The target is a chagasin domain-containing protein of the I42 proteinase inhibitor family, from Cytophagales, and the sequence here may be one domain of it. Its site combines β-strands bearing hydrophobic and polar side chains with neighboring loops that carry aspartates and a tryptophan.

Target sequence: MKKILFVILMLAVFGCEKEEPIPTGEVFETSAKLVNDLAVDGCDWHFQIVQSDSIQITIVVPTRATEAKVKDALPEYGTVNSYSFTPVQLKYRPTGTKRTISCGWGQTPEVDEIEVIEVSKK

Starting 63-residue helical minibinder: DEQEEALEELERIERRAKKKKKKSYRRFRRSVRAVRRMIRKNGLDRQRDIYEDVVLKWRLFFN

Backbone model:
């Protein structure tokens, strides 16, 4: 029992020595849109954001772990409706992981997952 | 005028999508035609979000 605690503490101390391949995500805050346009042959629920210093708009989805936070702030998230575009303020961390989404034109593209830290309707 | 430019852009997207021989492009063309009809019927100001959305989807997923 105490040996297990020692190993856990040792791993925590030595974790800094071993560089993790998973990138440390920087926190961003931006204006975005929460979009569902699947009903008009678009894509299931996603955010449209401007990435970093780019003028290009991209599509991202919340991690499964942060979907509840999105739903709490934006109750329409995940519901079935005709289509919607909701302006939001979004605070997030990129994860480097991707998830497939369904789009009505028959594609299932991979899009970036983000960790949602805060989101609110504008 | 801005509405005519938007309709012309969507027409160009339809022509470019027509040249492709993939089912996804054919289905997307249906969506573009629907957006053009909505703009003609309701005006660009009311349909701006879905207009910008379909142009974005074209750039991101159909190059």
């Amino acid at each position: 029992m105490k040996k297990i605690l020692f190993v856990i503490l040792m791993l925590a101390v030595f974790g800094c020595e071993k560089e993790e391949p998973i990138p440390t995500g920087e926190v961003f805050e931006t204006s975005a849109k929460l979009v569902n346009d699947l009903a008009v042959d678009g894509c299931d629920w996603h955010f449209q954001i401007v990435q970093s210093d780019s003028i290009q708009i991209t599509i991202v989805v919340p991690t499964r772990a942060t979907e509840a936070k999105v739903k709490d702030a934006l109750p329409e998230y995940g519901t079935v409706n005709s289509y919607s575009f909701t302006p939001v303020q979004l605070k997030y961390r990129p994860t480097g992981t991707k998830r497939t989404i369904s789009c009505g034109w028959g594609q299932t593209p991979e899009v970036d997952e983000i960790e949602v830290i805060e989101v609110s309707k504008k | 005028d801005e509405q005519e430019e938007a309709l012309e852009e969507l027409e160009r997207i339809e022509r470019r999508a027509k040249k492709k021989k993939k089912k996804s492009y054919r289905r997307f063309r249906r969506s573009v035609r629907a957006v053009r009809r909505m703009i003609r019927k309701n005006g660009l100001d009311r349909q701006r979000d879905i207009y910008e959305d379909v142009v974005l989807k074209w750039r991101l997923f159909f190059n």

All structures and binding effects here are computed, and none has been measured. Each mutant is compared with the parent sequence, the best design up to that point, and its swaps are discarded unless it becomes the new parent.

What does F62→Y, in the binder's helix 3, do to binding?

Prediction: The mutant is expected to be a much weaker binder. F62 rests against target W105 and Q107, whereas the tyrosine version cannot be placed reliably. The added hydroxyl may be hard to accommodate there.

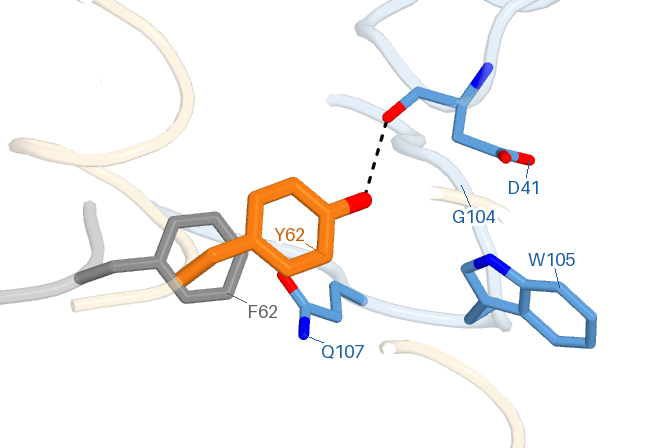
F62→Y near target W105 and Q107, with the old side chain gray, the new one orange and target residues blue. Each close-up shows one of several predicted models, with close polar atoms joined by dashes; the text counts only contacts that most of the models share.

How does S24→A/K57→Q/F61→M, spanning helices 2 and 3, compare with the parent sequence?

Prediction: Much weaker binding is expected. In the parent, S24 touches target W105 and Q107, K57 forms a salt bridge with target D37, and F61 lies against target I59, W105 and P109. The mutant has no dependable binding position. Losing the charge or the ring could matter, but the swaps are not separated.

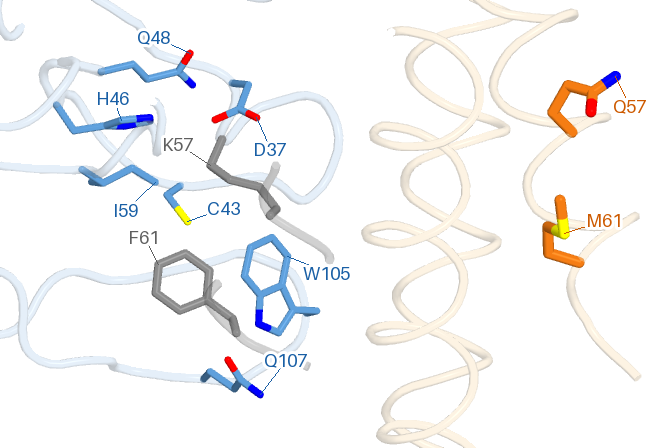
K57→Q/F61→M laid onto the parent's pose, with target D37, I59 and W105.

What follows from M38→Y in helix 2?

Prediction: This should be a far weaker binder. M38 only grazes target Y83, and the mutant's placement is uncertain. So faint a contact does not explain the loss.

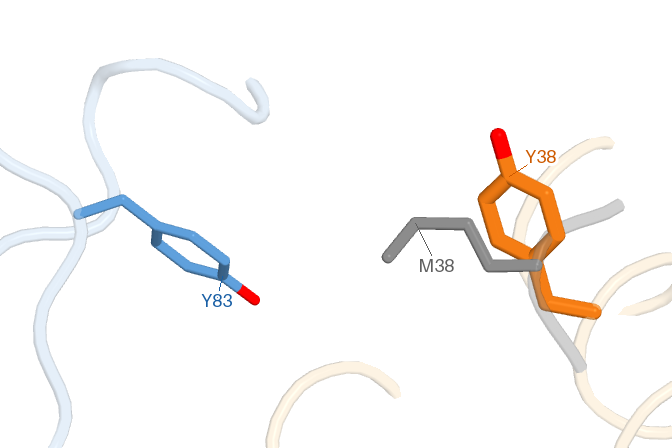
M38→Y beside target Y83.

What happens with S31→K in helix 2 and L56→A/K57→R in helix 3?

Prediction: The mutant is expected to be a stronger binder, and it becomes the parent sequence. The binder shifts. R57 gives up lysine's salt bridge to target D37, stays against target W105, and hydrogen-bonds to target Q107 and the backbone of D41 and G104. A56 keeps target I57 and I59 but loses Q48, while K31, like the serine before it, makes only faint contact. Arginine's several hydrogen-bond donors plausibly suit these loops, though no swap can be credited alone.

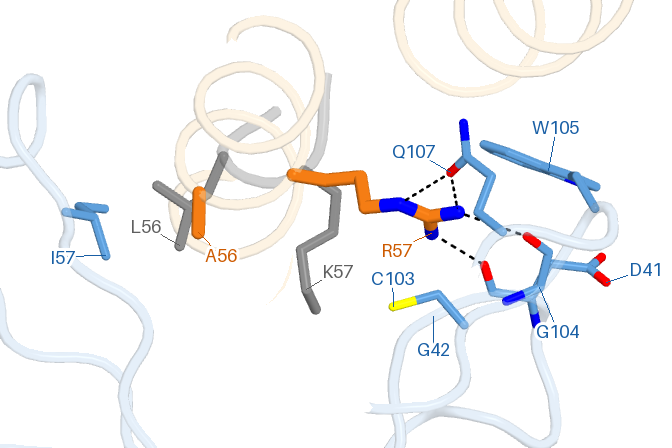
L56→A/K57→R with target D41, I57, G104, W105 and Q107.

What does S24→A, in helix 2, do by itself?

Prediction: A much weaker binder is expected, with no trustworthy pose. S24 now merely brushes target W105 and Q107, so the contacts leave the size of the effect unexplained. This swap may also have contributed to the earlier triple mutant's result.

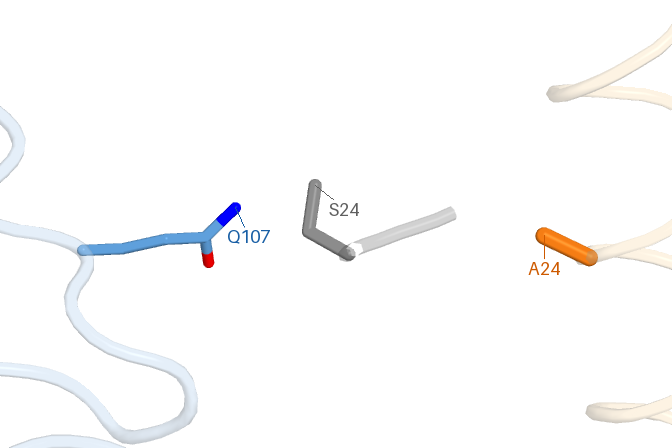
S24→A laid onto the parent's pose, near target Q107.

How does E52→A/D53→N in helix 3 fare?

Prediction: It is expected to bind far more weakly, and its position is unresolved. E52 pairs with target K33 and touches target I57. D53 hydrogen-bonds to target Q48 and meets F85, though it sits near the like-charged target D37. Any relief of that repulsion apparently fails to offset what the two swaps remove.

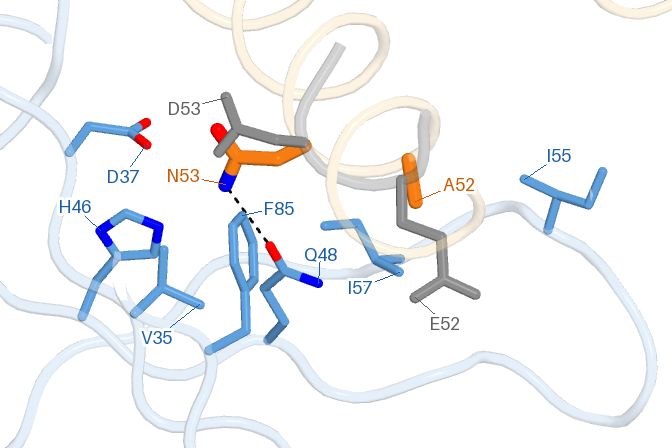
E52→A/D53→N with target D37, Q48, I57 and F85.

What is the effect of R48→P/R57→H/L60→Y, all in helix 3?

Prediction: The mutant should be a much weaker binder, and it cannot be placed with confidence. R48 only skims target K33, but R57 bonds to the target loops and L60 sits against target I59 and P109. Proline may disturb the helix, histidine lacks arginine's reach, and tyrosine may crowd its neighbors. Their shares are unknown.

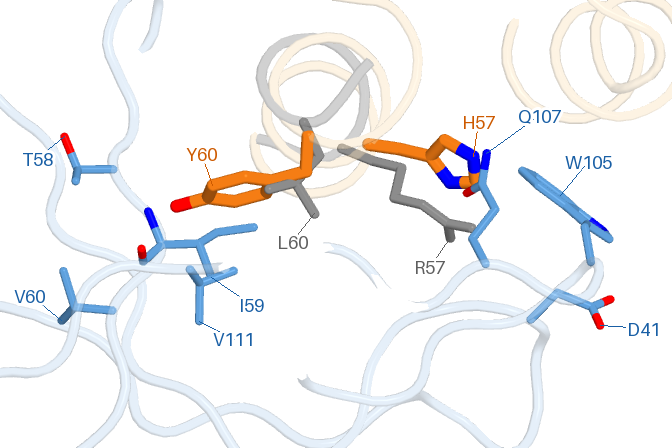
R57→H/L60→Y laid onto the parent's pose, with target D41, I59, W105 and Q107.

How does R59→K in helix 3 affect binding?

Prediction: Expect a far weaker binder. Arginine lightly touches target I55 and I57, and lysine lightly touches target Q56 and I57. With the charge unchanged, these contacts offer no clear explanation.

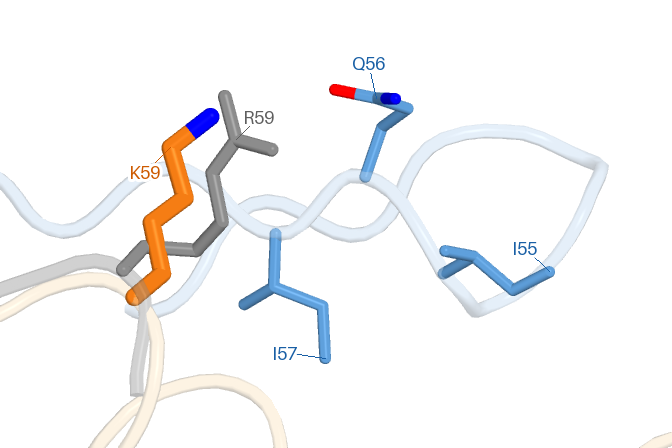
R59→K beside target I55, Q56 and I57.

What comes of Y51→F/E52→S in helix 3?

Prediction: Binding is expected to be much weaker, with no reliable pose. Y51 has no steady target contact, whereas E52 holds target K33 and I57. Serine's lack of charge and length is a plausible cause, although Y51→F may contribute.

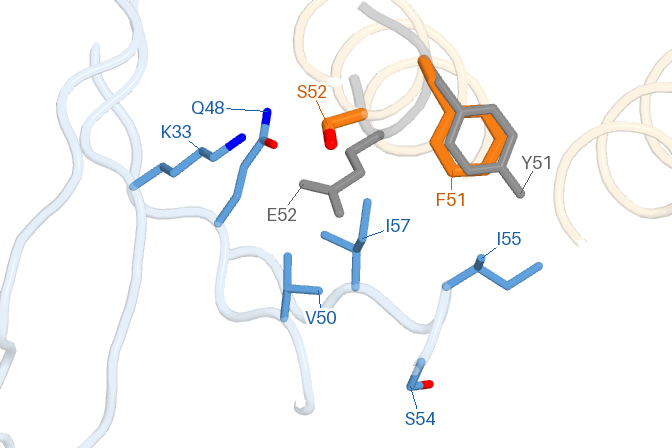
Y51→F/E52→S with target K33, I55 and I57.

And what about E52→D, in the same helix?

Prediction: The mutant is expected to be a much weaker binder. Aspartate retains both the salt bridge to target K33 and the contact with target I57. Elsewhere, a few contacts form, while binder R57 loses its hydrogen bond to target Q107. Charge alone seems insufficient, and glutamate's extra length may matter.

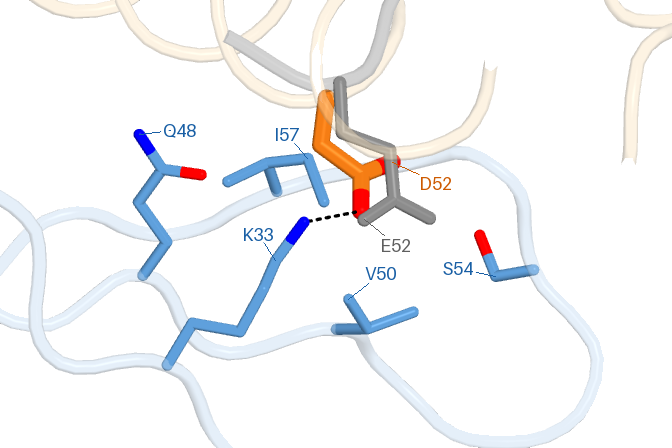
E52→D with target K33 and I57.

What does R59→Q/F61→Q do in helix 3?

Prediction: This is expected to be a much stronger binder, and it becomes the parent sequence. Where R59 made only glancing contact, Q59 hydrogen-bonds to the backbone of target I57. F61 had been leaning on target Q107. Q61 hydrogen-bonds to that residue and to the backbone of target D41, and nestles against target G42, C43 and C103. Binder R57 loses its own bond to Q107. Neutral amides seem well matched to the exposed backbone here, but the gain belongs to the pair.

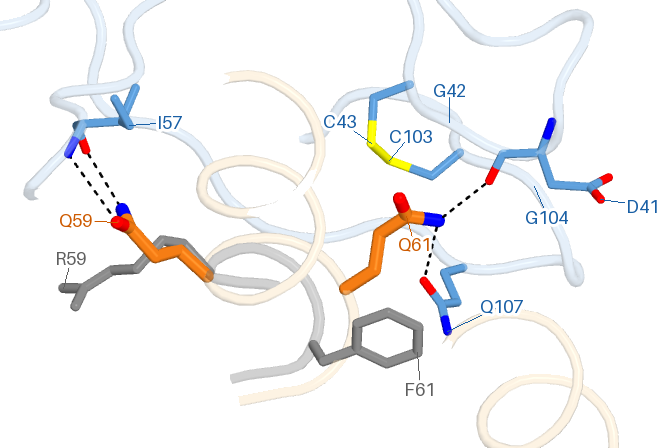
R59→Q/F61→Q with the old binder laid onto the new pose, showing target D41, C43, I57 and Q107.

How does E9→Y/K31→A/Q61→F, with a swap in each helix, compare?

Prediction: A far weaker binder is expected. Position 9 touches target I55 before and after, and position 31 has no steady contact either way. F61 lies against target C103, Q107 and P109 but lacks glutamine's hydrogen bonds to target D41 and Q107. That is a plausible cause, though Q61→F is not isolated.

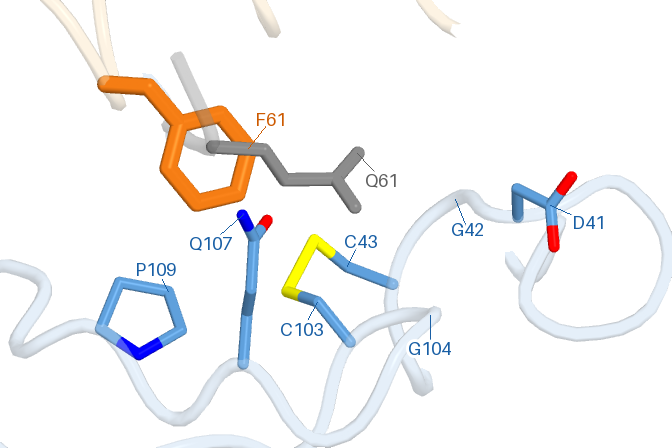
Q61→F with target D41, C103, Q107 and P109.

What does E9→Y in helix 1 do alone?

Prediction: The mutant is expected to be a stronger binder, and it becomes the parent sequence. Tyrosine keeps the contact with target I55, and its ring probably suits that nonpolar side chain better than a carboxylate does. Binder K31 and Q59 gain hydrogen bonds to the backbone of target V40 and I55, respectively, while some contacts elsewhere lapse. The preceding mutant's loss therefore points to K31→A, Q61→F or both.

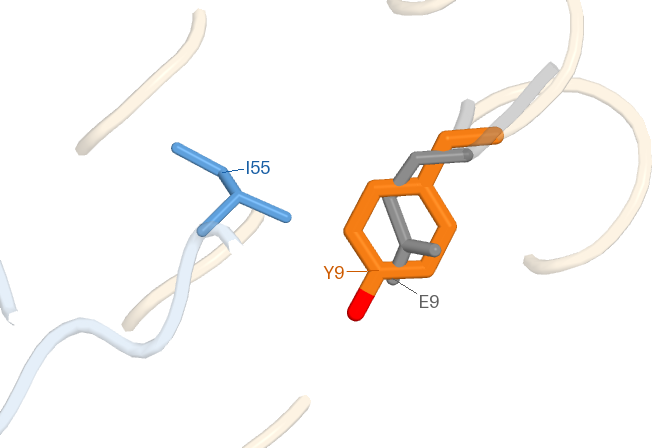
E9→Y beside target I55.

What is the result of D49→E in helix 3?

Prediction: It should be a weaker binder. D49 forms a salt bridge with target K33 and touches target F85, but E49 holds no steady contact. The binder shifts, and its R27 and F28 leave target W105. The shorter acid appears to fit this spot better.

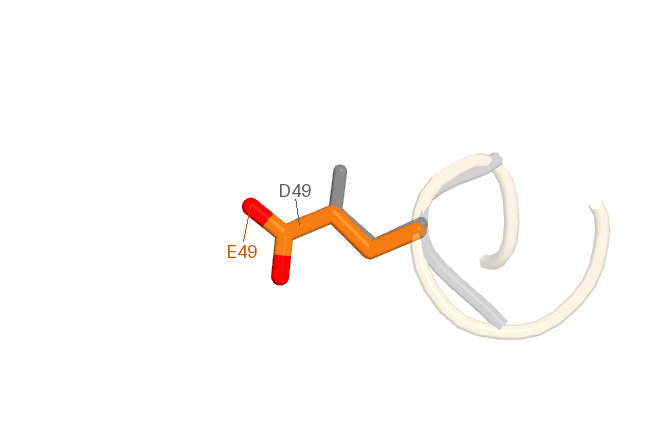
D49→E with the old binder laid onto the new pose and no target residue close enough to draw.

How does F62→R, near the end of helix 3, fare?

Prediction: Weaker binding is expected. Phenylalanine rests on target W105, while arginine finds no lasting partner. Together with the tyrosine result, this suggests a preference for a wholly nonpolar ring.

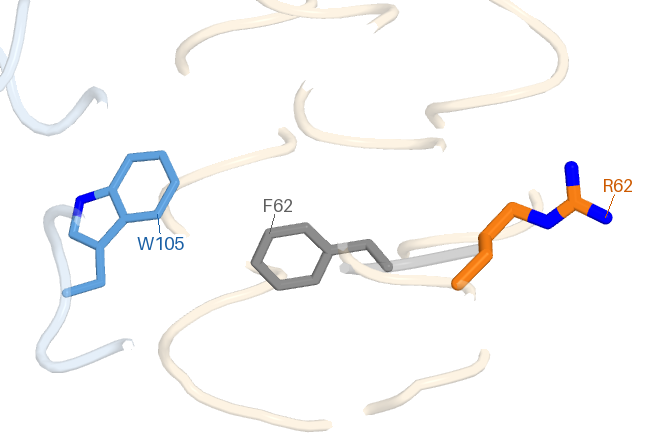
F62→R near target W105.

What happens with D53→S/V55→Y in helix 3?

Prediction: The mutant is expected to be a much weaker binder. S53 hydrogen-bonds to target D37, replacing a like-charge pairing, but gives up aspartate's contacts with target Q48 and F85. Y55 keeps valine's contact with target I57 and adds Q56, while binder A56 loses target I57. The lost contacts or the added bulk could be responsible.

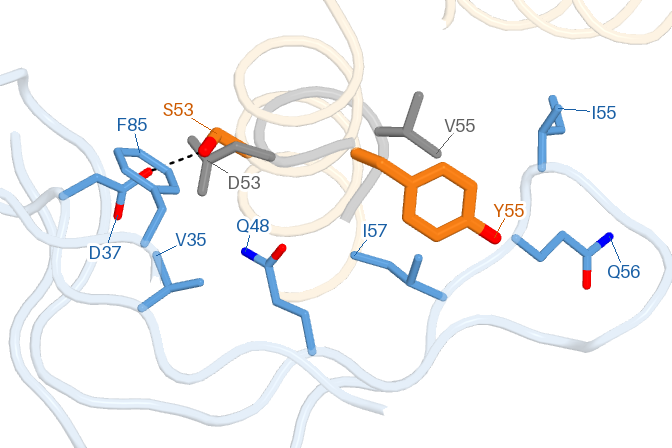
D53→S/V55→Y with target D37, Q48, Q56, I57 and F85.

What does Y51→L/E52→N, also in helix 3, do?

Prediction: Expect a far weaker binder. L51 meets target I55 more closely than tyrosine did, and N52 touches target V50 and I57, but the salt bridge to target K33 is gone. Binder F28 and K31 also leave target W105. Better local packing apparently cannot make up for these losses.

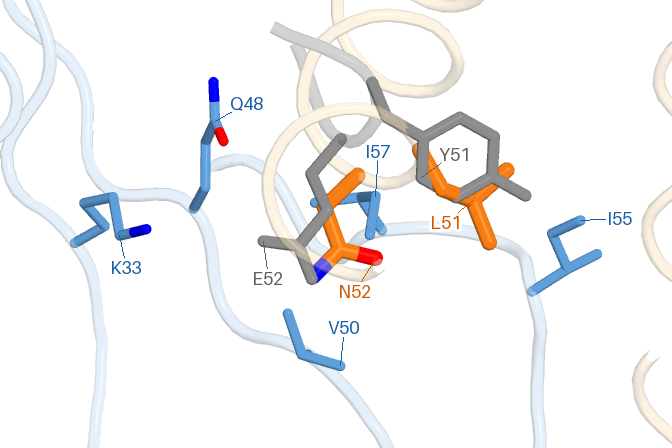
Y51→L/E52→N with target K33, V50, I55 and I57.

How does K31→M/E52→H/L60→I, across helices 2 and 3, compare?

Prediction: The mutant is expected to be a weaker binder, and its pose shifts. M31 loses lysine's contacts with target V40 and W105. H52 touches target V50 and I57 without bridging to K33. I60 keeps target I59 and P109, trading V111 for C43 and H46. The missing polar bonds may explain the decline, but no swap is isolated.

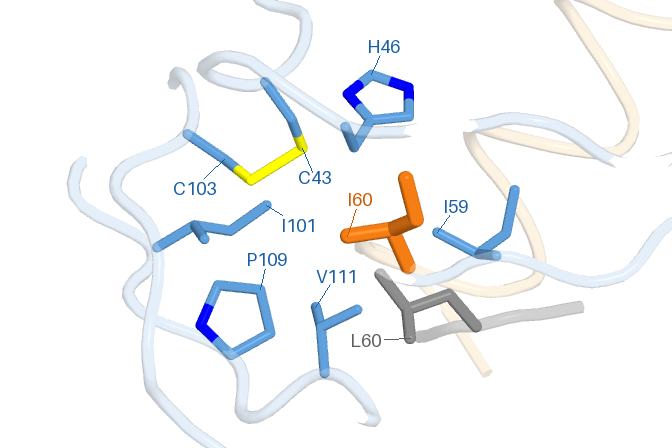
L60→I with target C43, H46, I59, P109 and V111.

The best design overall carries E9→Y/S31→K/L56→A/K57→R/R59→Q/F61→Q. It is expected to be a much stronger binder than the starting design, and its interface is predicted with confidence.

Final sequence: DEQEEALEYLERIERRAKKKKKKSYRRFRRKVRAVRRMIRKNGLDRQRDIYEDVVARWQLQFN

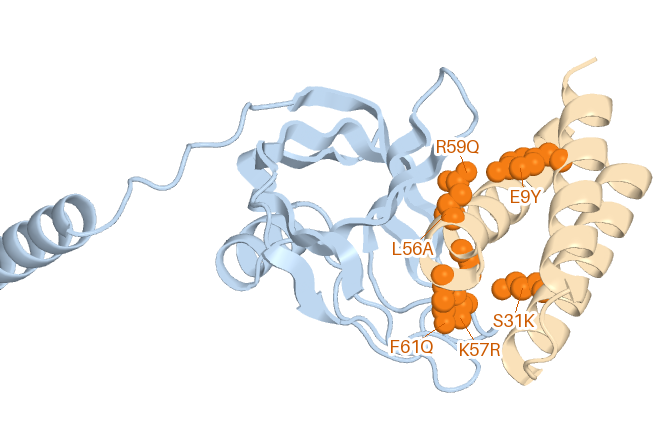
The final complex, with the target pale blue, the binder pale orange and side chains that differ from the start as orange spheres.

The predictions favor an interface carried mainly by the binder's helix 3. They favor aspartate at 49 and glutamate at 52, both pairing with target K33, and retain D53 against target Q48 and F85. Hydrogen-bond donors suit the target's loops and exposed backbone: binder K31 meets V40, R57 meets D41 and G104, Q59 meets I55 and I57, and Q61 meets Q107. These donors arrived in groups, so their individual worth is uncertain.

Nonpolar contact completes the favored interface. Binder Y9 covers target I55, binder V55, A56 and L60 line the patch around target I57 and I59, and binder R27, F28 and F62 gather around target W105.

The predictions disfavor changing the length of the acids at binder positions 49 and 52, or putting tyrosine or arginine at 62. Every mutant that removes the acid at 52 or 53 is also predicted to bind more weakly, though each carries other swaps. S24→A, M38→Y and R59→K are disfavored too, so a faint contact does not mean a position is free to change.